# Sequence changes in a nanobody against a C2 domain-containing protein

The target is a C2 domain-containing protein from Protostomia.

Target sequence: MAVFLVVPAHLCMICFQNHHFTVHDNKLGDICFSLRYVPTAGKLTVVILEAKNLKKMDVGGLSDPYVKIALMQNGKRLKKKKTSIKKCTLNPYYNESFTFEVPFEQIQKVNLVVTVVDYDRIGTSEPIGKVVLGYNASGTELRHWSDMLASPRRPIAQWHTLKDPEDEKKD

Starting nanobody, numbered sequentially along the chain: QVQLQESGGGLVQAGGSLRLSCVASGRISSRRLSVWFRQAPGKERKFVAAIVGSDIDLAESVKGRFTISRDNAKNTVHLQMNSLKPEDTAVYYCHSLDLDTMRFYWGKGTQVTVSS

In silico complex, binder last:
Amino acid sequence: MAVFLVVPAHLCMICFQNHHFTVHDNKLGDICFSLRYVPTAGKLTVVILEAKNLKKMDVGGLSDPYVKIALMQNGKRLKKKKTSIKKCTLNPYYNESFTFEVPFEQIQKVNLVVTVVDYDRIGTSEPIGKVVLGYNASGTELRHWSDMLASPRRPIAQWHTLKDPEDEKKD
Amino acid sequence: QVQLQESGGGLVQAGGSLRLSCVASGRISSRRLSVWFRQAPGKERKFVAAIVGSDIDLAESVKGRFTISRDNAKNTVHLQMNSLKPEDTAVYYCHSLDLDTMRFYWGKGTQVTVSS
Repeated sequence: MAVFLVVPAHLCMICFQNHHFTVHDNKLGDICFSLRYVPTAGKLTVVILEAKNLKKMDVGGLSDPYVKIALMQNGKRLKKKKTSIKKCTLNPYYNESFTFEVPFEQIQKVNLVVTVVDYDRIGTSEPIGKVVLGYNASGTELRHWSDMLASPRRPIAQWHTLKDPEDEKKD
Repeated sequence: QVQLQESGGGLVQAGGSLRLSCVASGRISSRRLSVWFRQAPGKERKFVAAIVGSDIDLAESVKGRFTISRDNAKNTVHLQMNSLKPEDTAVYYCHSLDLDTMRFYWGKGTQVTVSS
């Protein structure tokens, strides 16, 4: 993943990555957010910073993305929050903060699901991609969760590659 | 594989002090979060103190009276409890989270009783 970040994104996406690796058939975009946990208060703070290179949906024009943040436990949604909608962009900037009450006894039992959604004023909004964090995550998602816990009271920002919104079911 | 064993509990008069220890048997990452919880009779388990690296968090109810420390050479975490109050009476549990594997471990608890 670090190797991809060294190559300029606009030169990499079309010419280098898509032709040589075919892995980019699944490229949905990237999202950056920070996590901060205060154990004494049981306060989890998520700051949705920005997303980049979001997949263009098939319906004409650019996307109107917003971000859903869901706190999950045992397959149940405990709380959900949403950013504002950014119009006509594949590279939205948010810098929006959201707070969840998660007592320390529970922080090891929850998942945080971050989903980028393309708003459709016709009434059918479509998910573009998601990131699932928590104790049972892997890759950058697990590292971000563990770094948050290792650095109490300090915000830790991380870029994540968006994954297929259906991947959670197959885990 | 990893087992946590608490010690140092007992009966003490109000205003007194106790030092709890939690020894880990087995290999656990140095990148770990160590926590003390307590549970009073009939109540929910409550956070007391945590340490990770040099960062320390204390519950508001114990600030100024309790301190937490870690001896990495002995795989031991200590909770120094001063100026004890009857409200501090509880079973104290040691908890560790290995931040490299996200596996967690609990001790069996040690009783602390503070008489008035």

All structures here are modelled, so every effect on binding is a prediction rather than a measurement.

## Variant 1

Problem: True or false: L58I would boost the binder's affinity for the target.

Solution: True, predicted affinity goes up. In CDR2, leucine and isoleucine both only graze target Thr40, so the contacts do not explain the gain. This variant becomes the template, the design on which further changes are made.

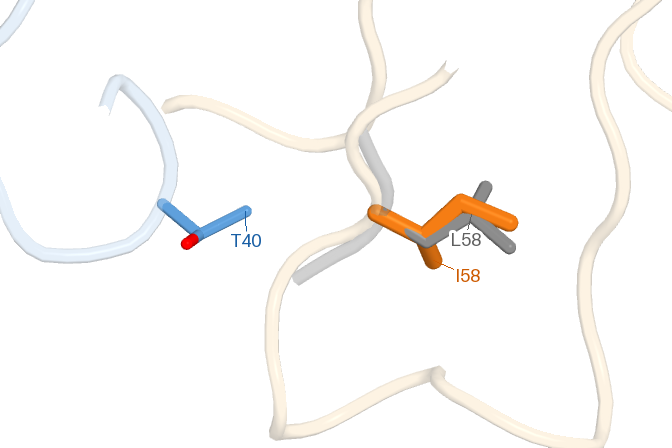
L58I beside target Thr40, with the old side chain gray, the new one orange and the target blue. Throughout, dashed lines are the polar contacts of just the one model drawn; the text goes by what most predictions agree on, which may be fewer bonds.

## Variant 2

Problem: What does R103A do to binding?

Solution: It strengthens predicted binding and joins the template. Neither side chain at this CDR3 position keeps contact with the target. The benefit may be indirect, since binder His95 now rests against target Gln108 while binder Phe104 loses its packing there.

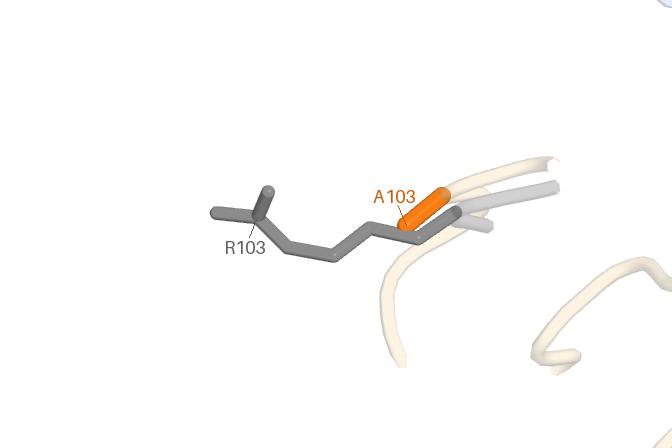
R103A, with no target residue near enough to show.

## Variant 3

Problem: Evaluate the effect of I28V+I56T+M102F+F104G on affinity.

Solution: There is no discernible effect on computed affinity, and the template stays. In CDR3, Phe102 keeps methionine's contacts with target Tyr135 and Leu142 and adds Trp145 and Leu149, while Gly104 gives up a glancing contact with target Gln108. CDR1 position 28 still has no lasting contact, and CDR2 position 56 still brushes target Arg153. Gains and losses may cancel.

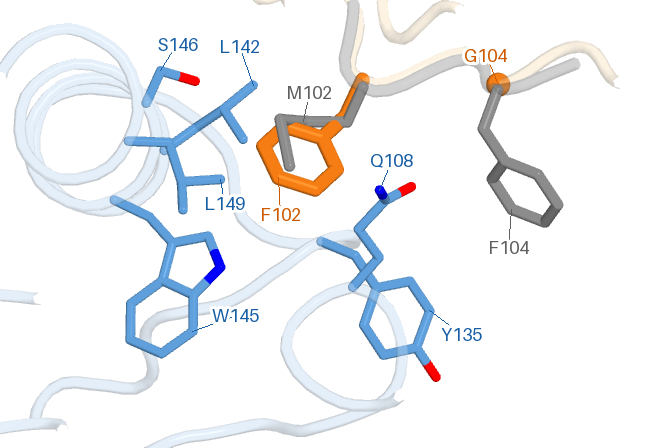
M102F+F104G with target Gln108, Tyr135, Leu142, Trp145 and Leu149.

## Variant 4

Problem: Good or bad for binding: M102F alone?

Solution: Bad; predicted binding is much weaker, and the change is dropped. The ring meets target Tyr135, Leu142 and Ser146, but misses the packing on Trp145 and Leu149 seen in variant 3. How well phenylalanine fits this largely hydrophobic patch seems to depend on other binder residues.

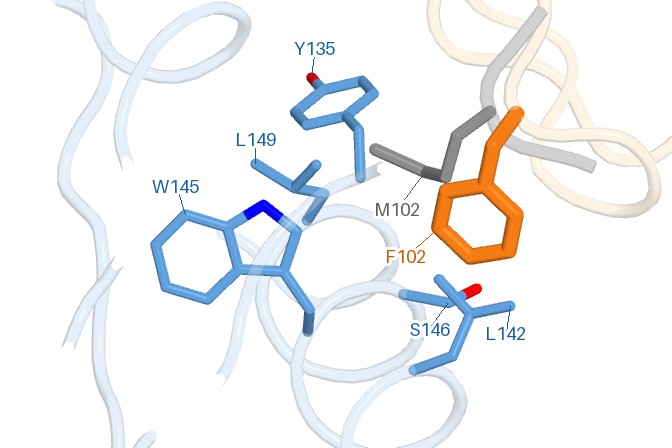
M102F with target Tyr135, Leu142, Trp145, Ser146 and Leu149.

## Variant 5

Problem: Does R31I+L33Y+D55N+L97V make the binder–target association less stable?

Solution: Yes, the modelled association becomes far less stable, with no reliable placement of the binder. In the template, which is kept, CDR1 Arg31 pairs with target Asp147 and CDR2 Asp55 with target Arg153 and Arg154. Binder Leu33 and Leu97 lie against target Phe104 and Gln108, respectively. Removing the charges is a plausible cause, but no single change can be blamed.

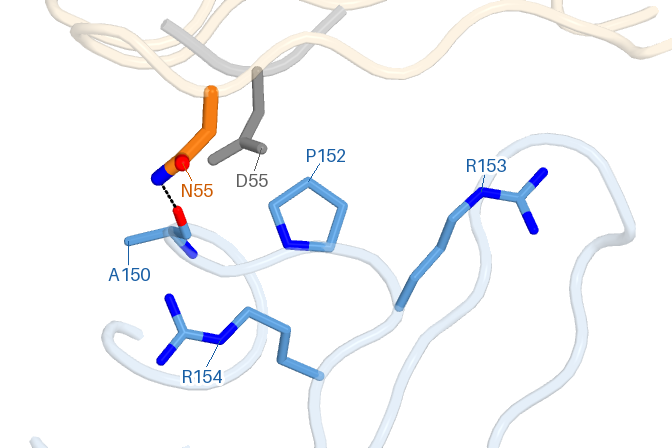
D55N with target Ala150, Pro152, Arg153 and Arg154.

## Variant 6

Problem: True or false: M102V would raise affinity.

Solution: False; predicted affinity falls sharply, and Met102 stays. No dependable binding geometry emerges. Short, branched valine may be unable to reach target Tyr135 and Leu142 as methionine does.

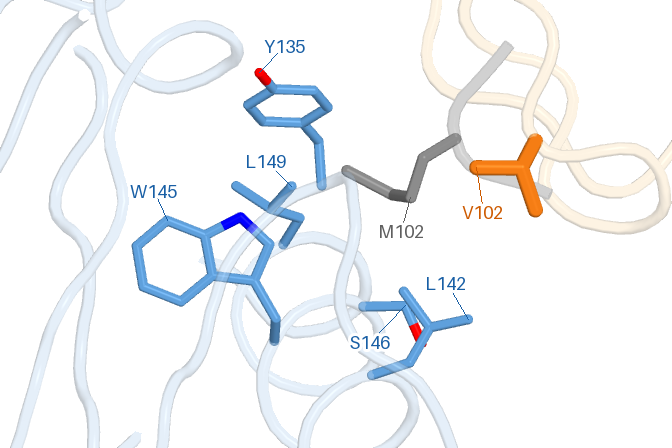
M102V overlaid on the template's pose, near target Tyr135, Leu142, Trp145 and Leu149.

## Variant 7

Problem: What does D57N do to binding?

Solution: It greatly weakens predicted binding and is discarded. This CDR2 residue still touches target Pro39, but its salt bridge to target Arg153 becomes a hydrogen bond. Among other shifts, binder Asp55 loses its bridge to target Arg154, and framework Phe37 and Phe47 lose some packing. Asparagine is close to aspartate in shape, so the missing charge is the likely cause.

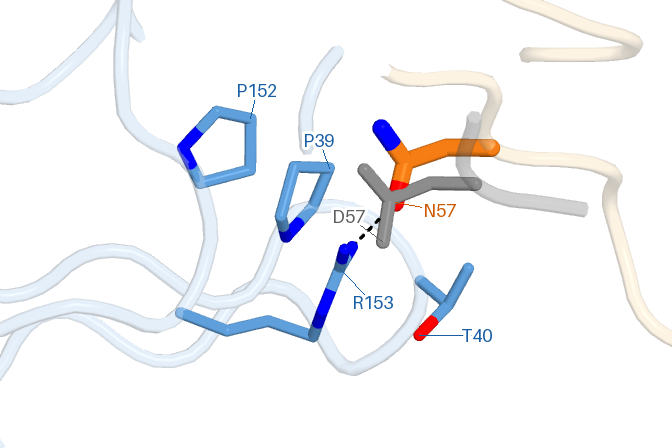
D57N with target Pro39, Thr40, Pro152 and Arg153.

## Variant 8

Problem: Evaluate the effect of D55E on affinity.

Solution: Computed affinity is about the same, so the template keeps Asp55. Glutamate likewise lies against target Pro152 and forms salt bridges with Arg153 and Arg154. These flexible arginines apparently accommodate a longer acid.

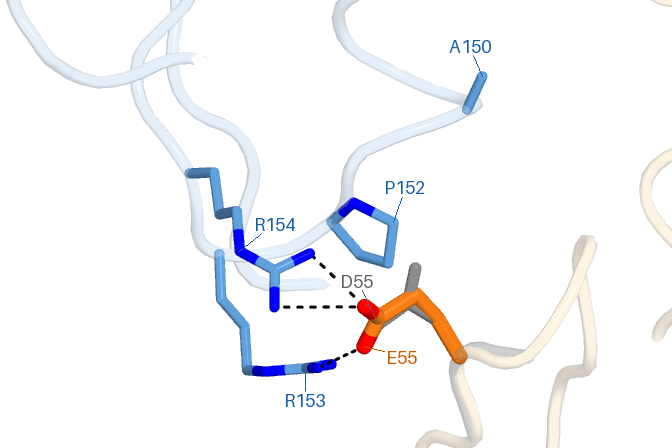
D55E with target Pro152, Arg153 and Arg154.

## Variant 9

Problem: Good or bad for binding: R31L?

Solution: Bad, by a wide predicted margin, and the binder cannot be placed with confidence. Leucine cannot replace the salt bridge from Arg31 to target Asp147, which suggests that this pairing helps anchor CDR1. Arg31 stays.

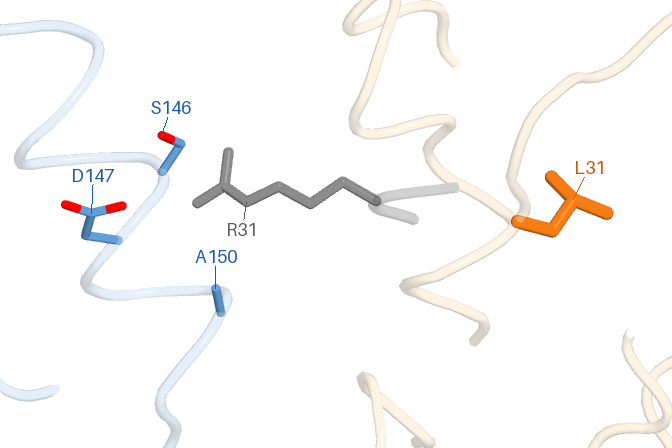
R31L overlaid on the template's pose, near target Ser146, Asp147 and Ala150.

## Variant 10

Problem: Does L33M+S34N+M102F+F104S make the association less stable?

Solution: No, the modelled association becomes more stable, and this is the new template. In CDR1, Met33 keeps the contact with target Phe104 and adds Pro39, while position 34 stays unengaged. Phe102 extends its position's reach from target Tyr135 and Leu142 to Trp145, Ser146 and Leu149. Binder position 104 still only skims target Gln108.

Elsewhere, binder Arg31 gains a hydrogen bond to target Ser146, Ile56 gains a backbone hydrogen bond to target Arg153, and His95 loses its packing against target Gln108. Both variants that introduce Phe102 without a penalty also shrink binder residue 104. That may let the ring settle, though no variant isolates the pair.

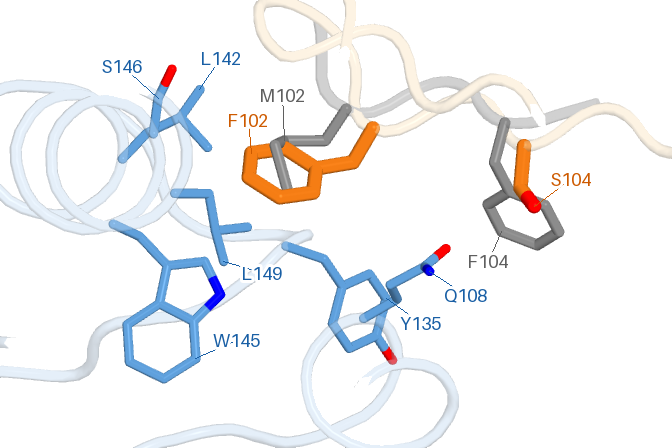
M102F+F104S with target Gln108, Tyr135, Leu142, Trp145, Ser146 and Leu149.

## Variant 11

Problem: True or false: D57H would improve affinity.

Solution: False; predicted affinity drops steeply, and Asp57 stays. Histidine still sits against target Pro39 and Pro152, but offers Arg153 a hydrogen bond in place of a salt bridge. Other contacts come and go, with framework Arg45 and Trp106 releasing target Glu105. As with asparagine, a hydrogen bond seems a poor substitute for charge.

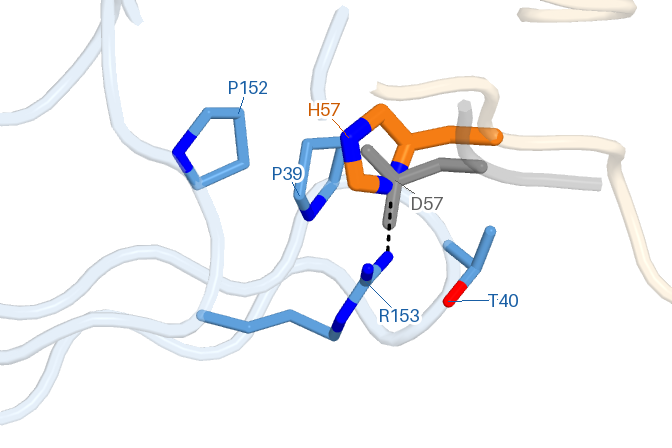
D57H with target Pro39, Thr40, Pro152 and Arg153.

## Variant 12

Problem: What does L99F do to binding?

Solution: It severely weakens predicted binding and leaves the binder's placement uncertain. In CDR3, Leu99 nestles against target Leu149 and Ala150 and makes a backbone hydrogen bond to Ser146. A rigid ring may be too bulky so close to this helix. The template keeps leucine.

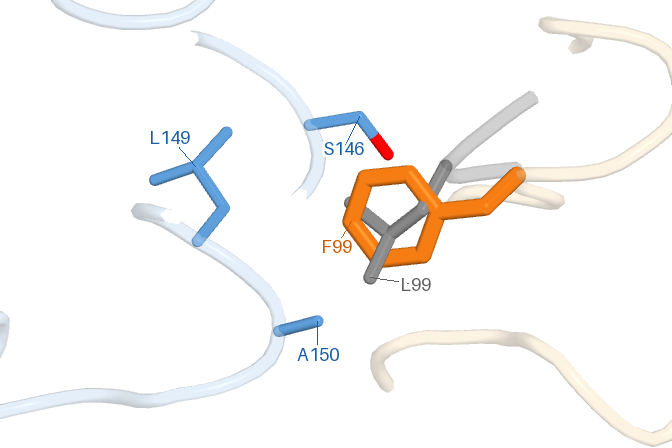
L99F overlaid on the template's pose, near target Ser146, Leu149 and Ala150.

## Variant 13

Problem: Evaluate the effect of I56T on affinity.

Solution: No clear effect is predicted, and Ile56 stays. Both residues hydrogen-bond to target Arg153 through the backbone, which probably explains why this side-chain swap matters little.

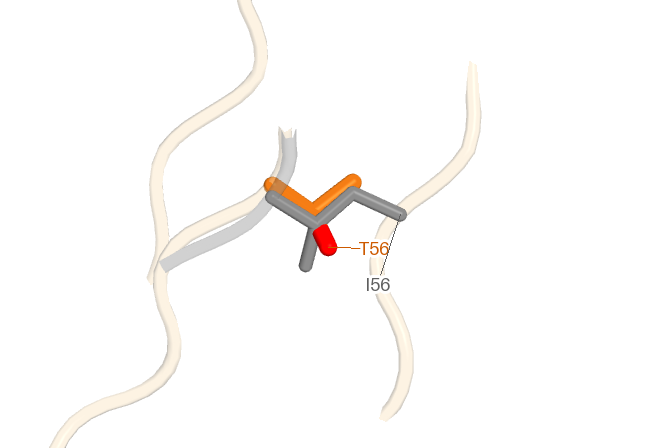
I56T, with no target residue near enough to show.

## Variant 14

Problem: Good or bad for binding: R32P+N34S+I56T+A103G?

Solution: Bad; computed binding is far weaker, and the template stands. Binder positions 32, 34 and 103 have no persistent target contact before or after, and Thr56 keeps the backbone bond to target Arg153. Although binder Asp57 and His95 gain contacts, Arg31 loses its hydrogen bond to target Ser146 and Asp55 its salt bridge to target Arg153. Since I56T alone is neutral, the other changes may be reshaping the loops, as proline and glycine often do.

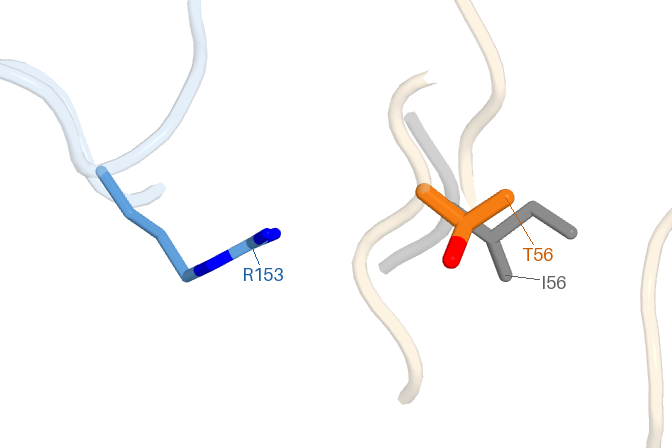
I56T with target Arg153.

## Variant 15

Problem: Does D57R make the association less stable?

Solution: Yes, it is predicted to be much less stable, with no trustworthy bound arrangement. Asp57 fits against target Pro39 and Pro152 and pairs with Arg153. A large positive side chain would probably crowd the prolines and repel the arginine. The change is dropped.

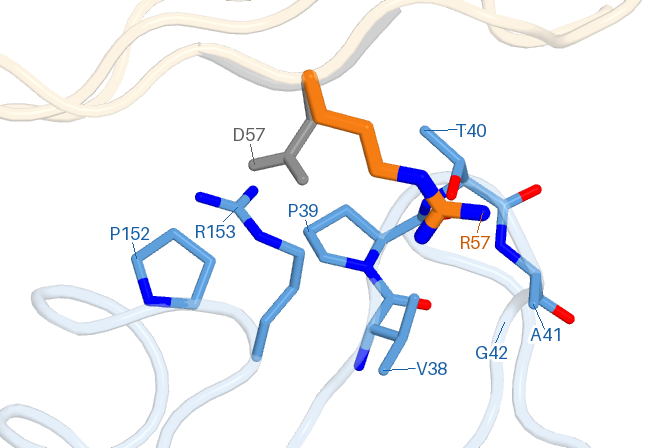
D57R overlaid on the template's pose, near target Pro39, Thr40, Pro152 and Arg153.

## Variant 16

Problem: True or false: D100F would boost affinity.

Solution: False; predicted affinity stays level, and Asp100 remains. Either side chain at this CDR3 position makes only slight contact with target Leu142, so the ring presumably finds little surface to bury against.

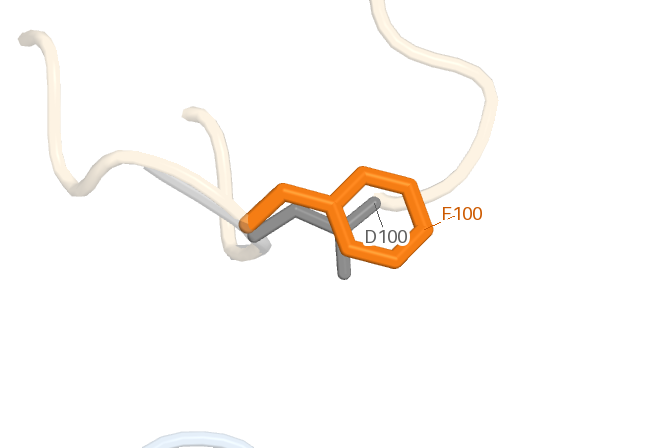
D100F, with no target residue near enough to show.

## Variant 17

Problem: What does V52T+G53E+I58Y+F102L do to binding?

Solution: It weakens predicted binding greatly and is not kept. Leu102 touches only target Leu142, giving up Tyr135, Trp145, Ser146 and Leu149. In CDR2, Thr52 stays against target Ala150 and hydrogen-bonds to its backbone, but loses Pro152. Position 53 remains unengaged, and position 58 still grazes target Thr40. Lost hydrophobic packing is a reasonable suspect, though the changes cannot be separated.

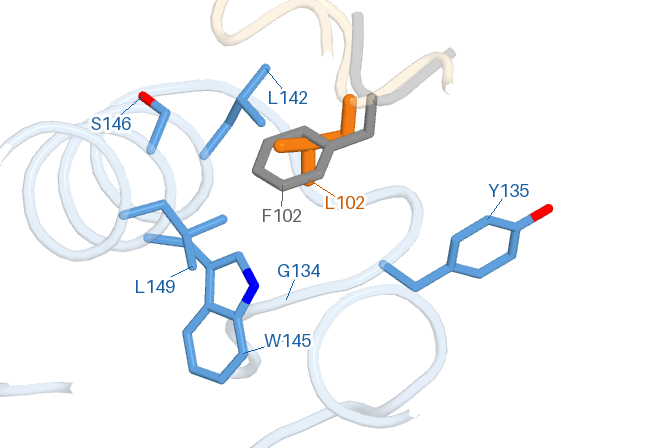
F102L with target Tyr135, Leu142, Trp145, Ser146 and Leu149.

## What this target wants from a binder

The best design is variant 10, which carries L33M+S34N+L58I+M102F+R103A+F104S. Its interface is confidently modelled, and it is predicted to bind far better than the starting nanobody.

Final sequence: QVQLQESGGGLVQAGGSLRLSCVASGRISSRRMNVWFRQAPGKERKFVAAIVGSDIDIAESVKGRFTISRDNAKNTVHLQMNSLKPEDTAVYYCHSLDLDTFASYWGKGTQVTVSS

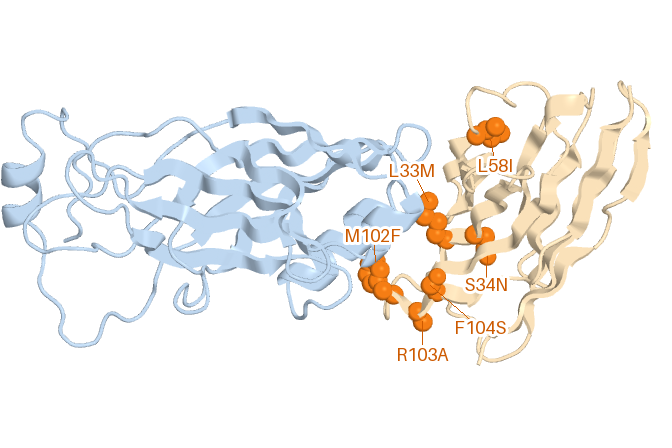
The final complex, with the target pale blue, the binder pale orange and side chains that differ from the start as orange spheres.

The predictions favor complementary charges: binder Arg31 opposite target Asp147, binder Asp57 opposite target Arg153, and either acid at binder position 55 for target Arg153 and Arg154.

They also favor well-fitted hydrophobic side chains. Binder Leu99 and Phe102 cover the target helix from Leu142 to Ala150, although phenylalanine comes with a gain only alongside L33M+S34N+F104S and is harmful alone. Binder Met33, Val35, Phe37 and Phe47 surround target Phe104, though their individual contributions are untested. Ile58 and Ala103 help despite little or no direct contact.

The modelled results argue against neutralizing or reversing the charge at binder position 57, removing it at 31, enlarging Leu99 to a ring, or placing a shorter, branched side chain at 102. Adding proline and glycine to the loops also calls for caution, even at positions that do not touch the target.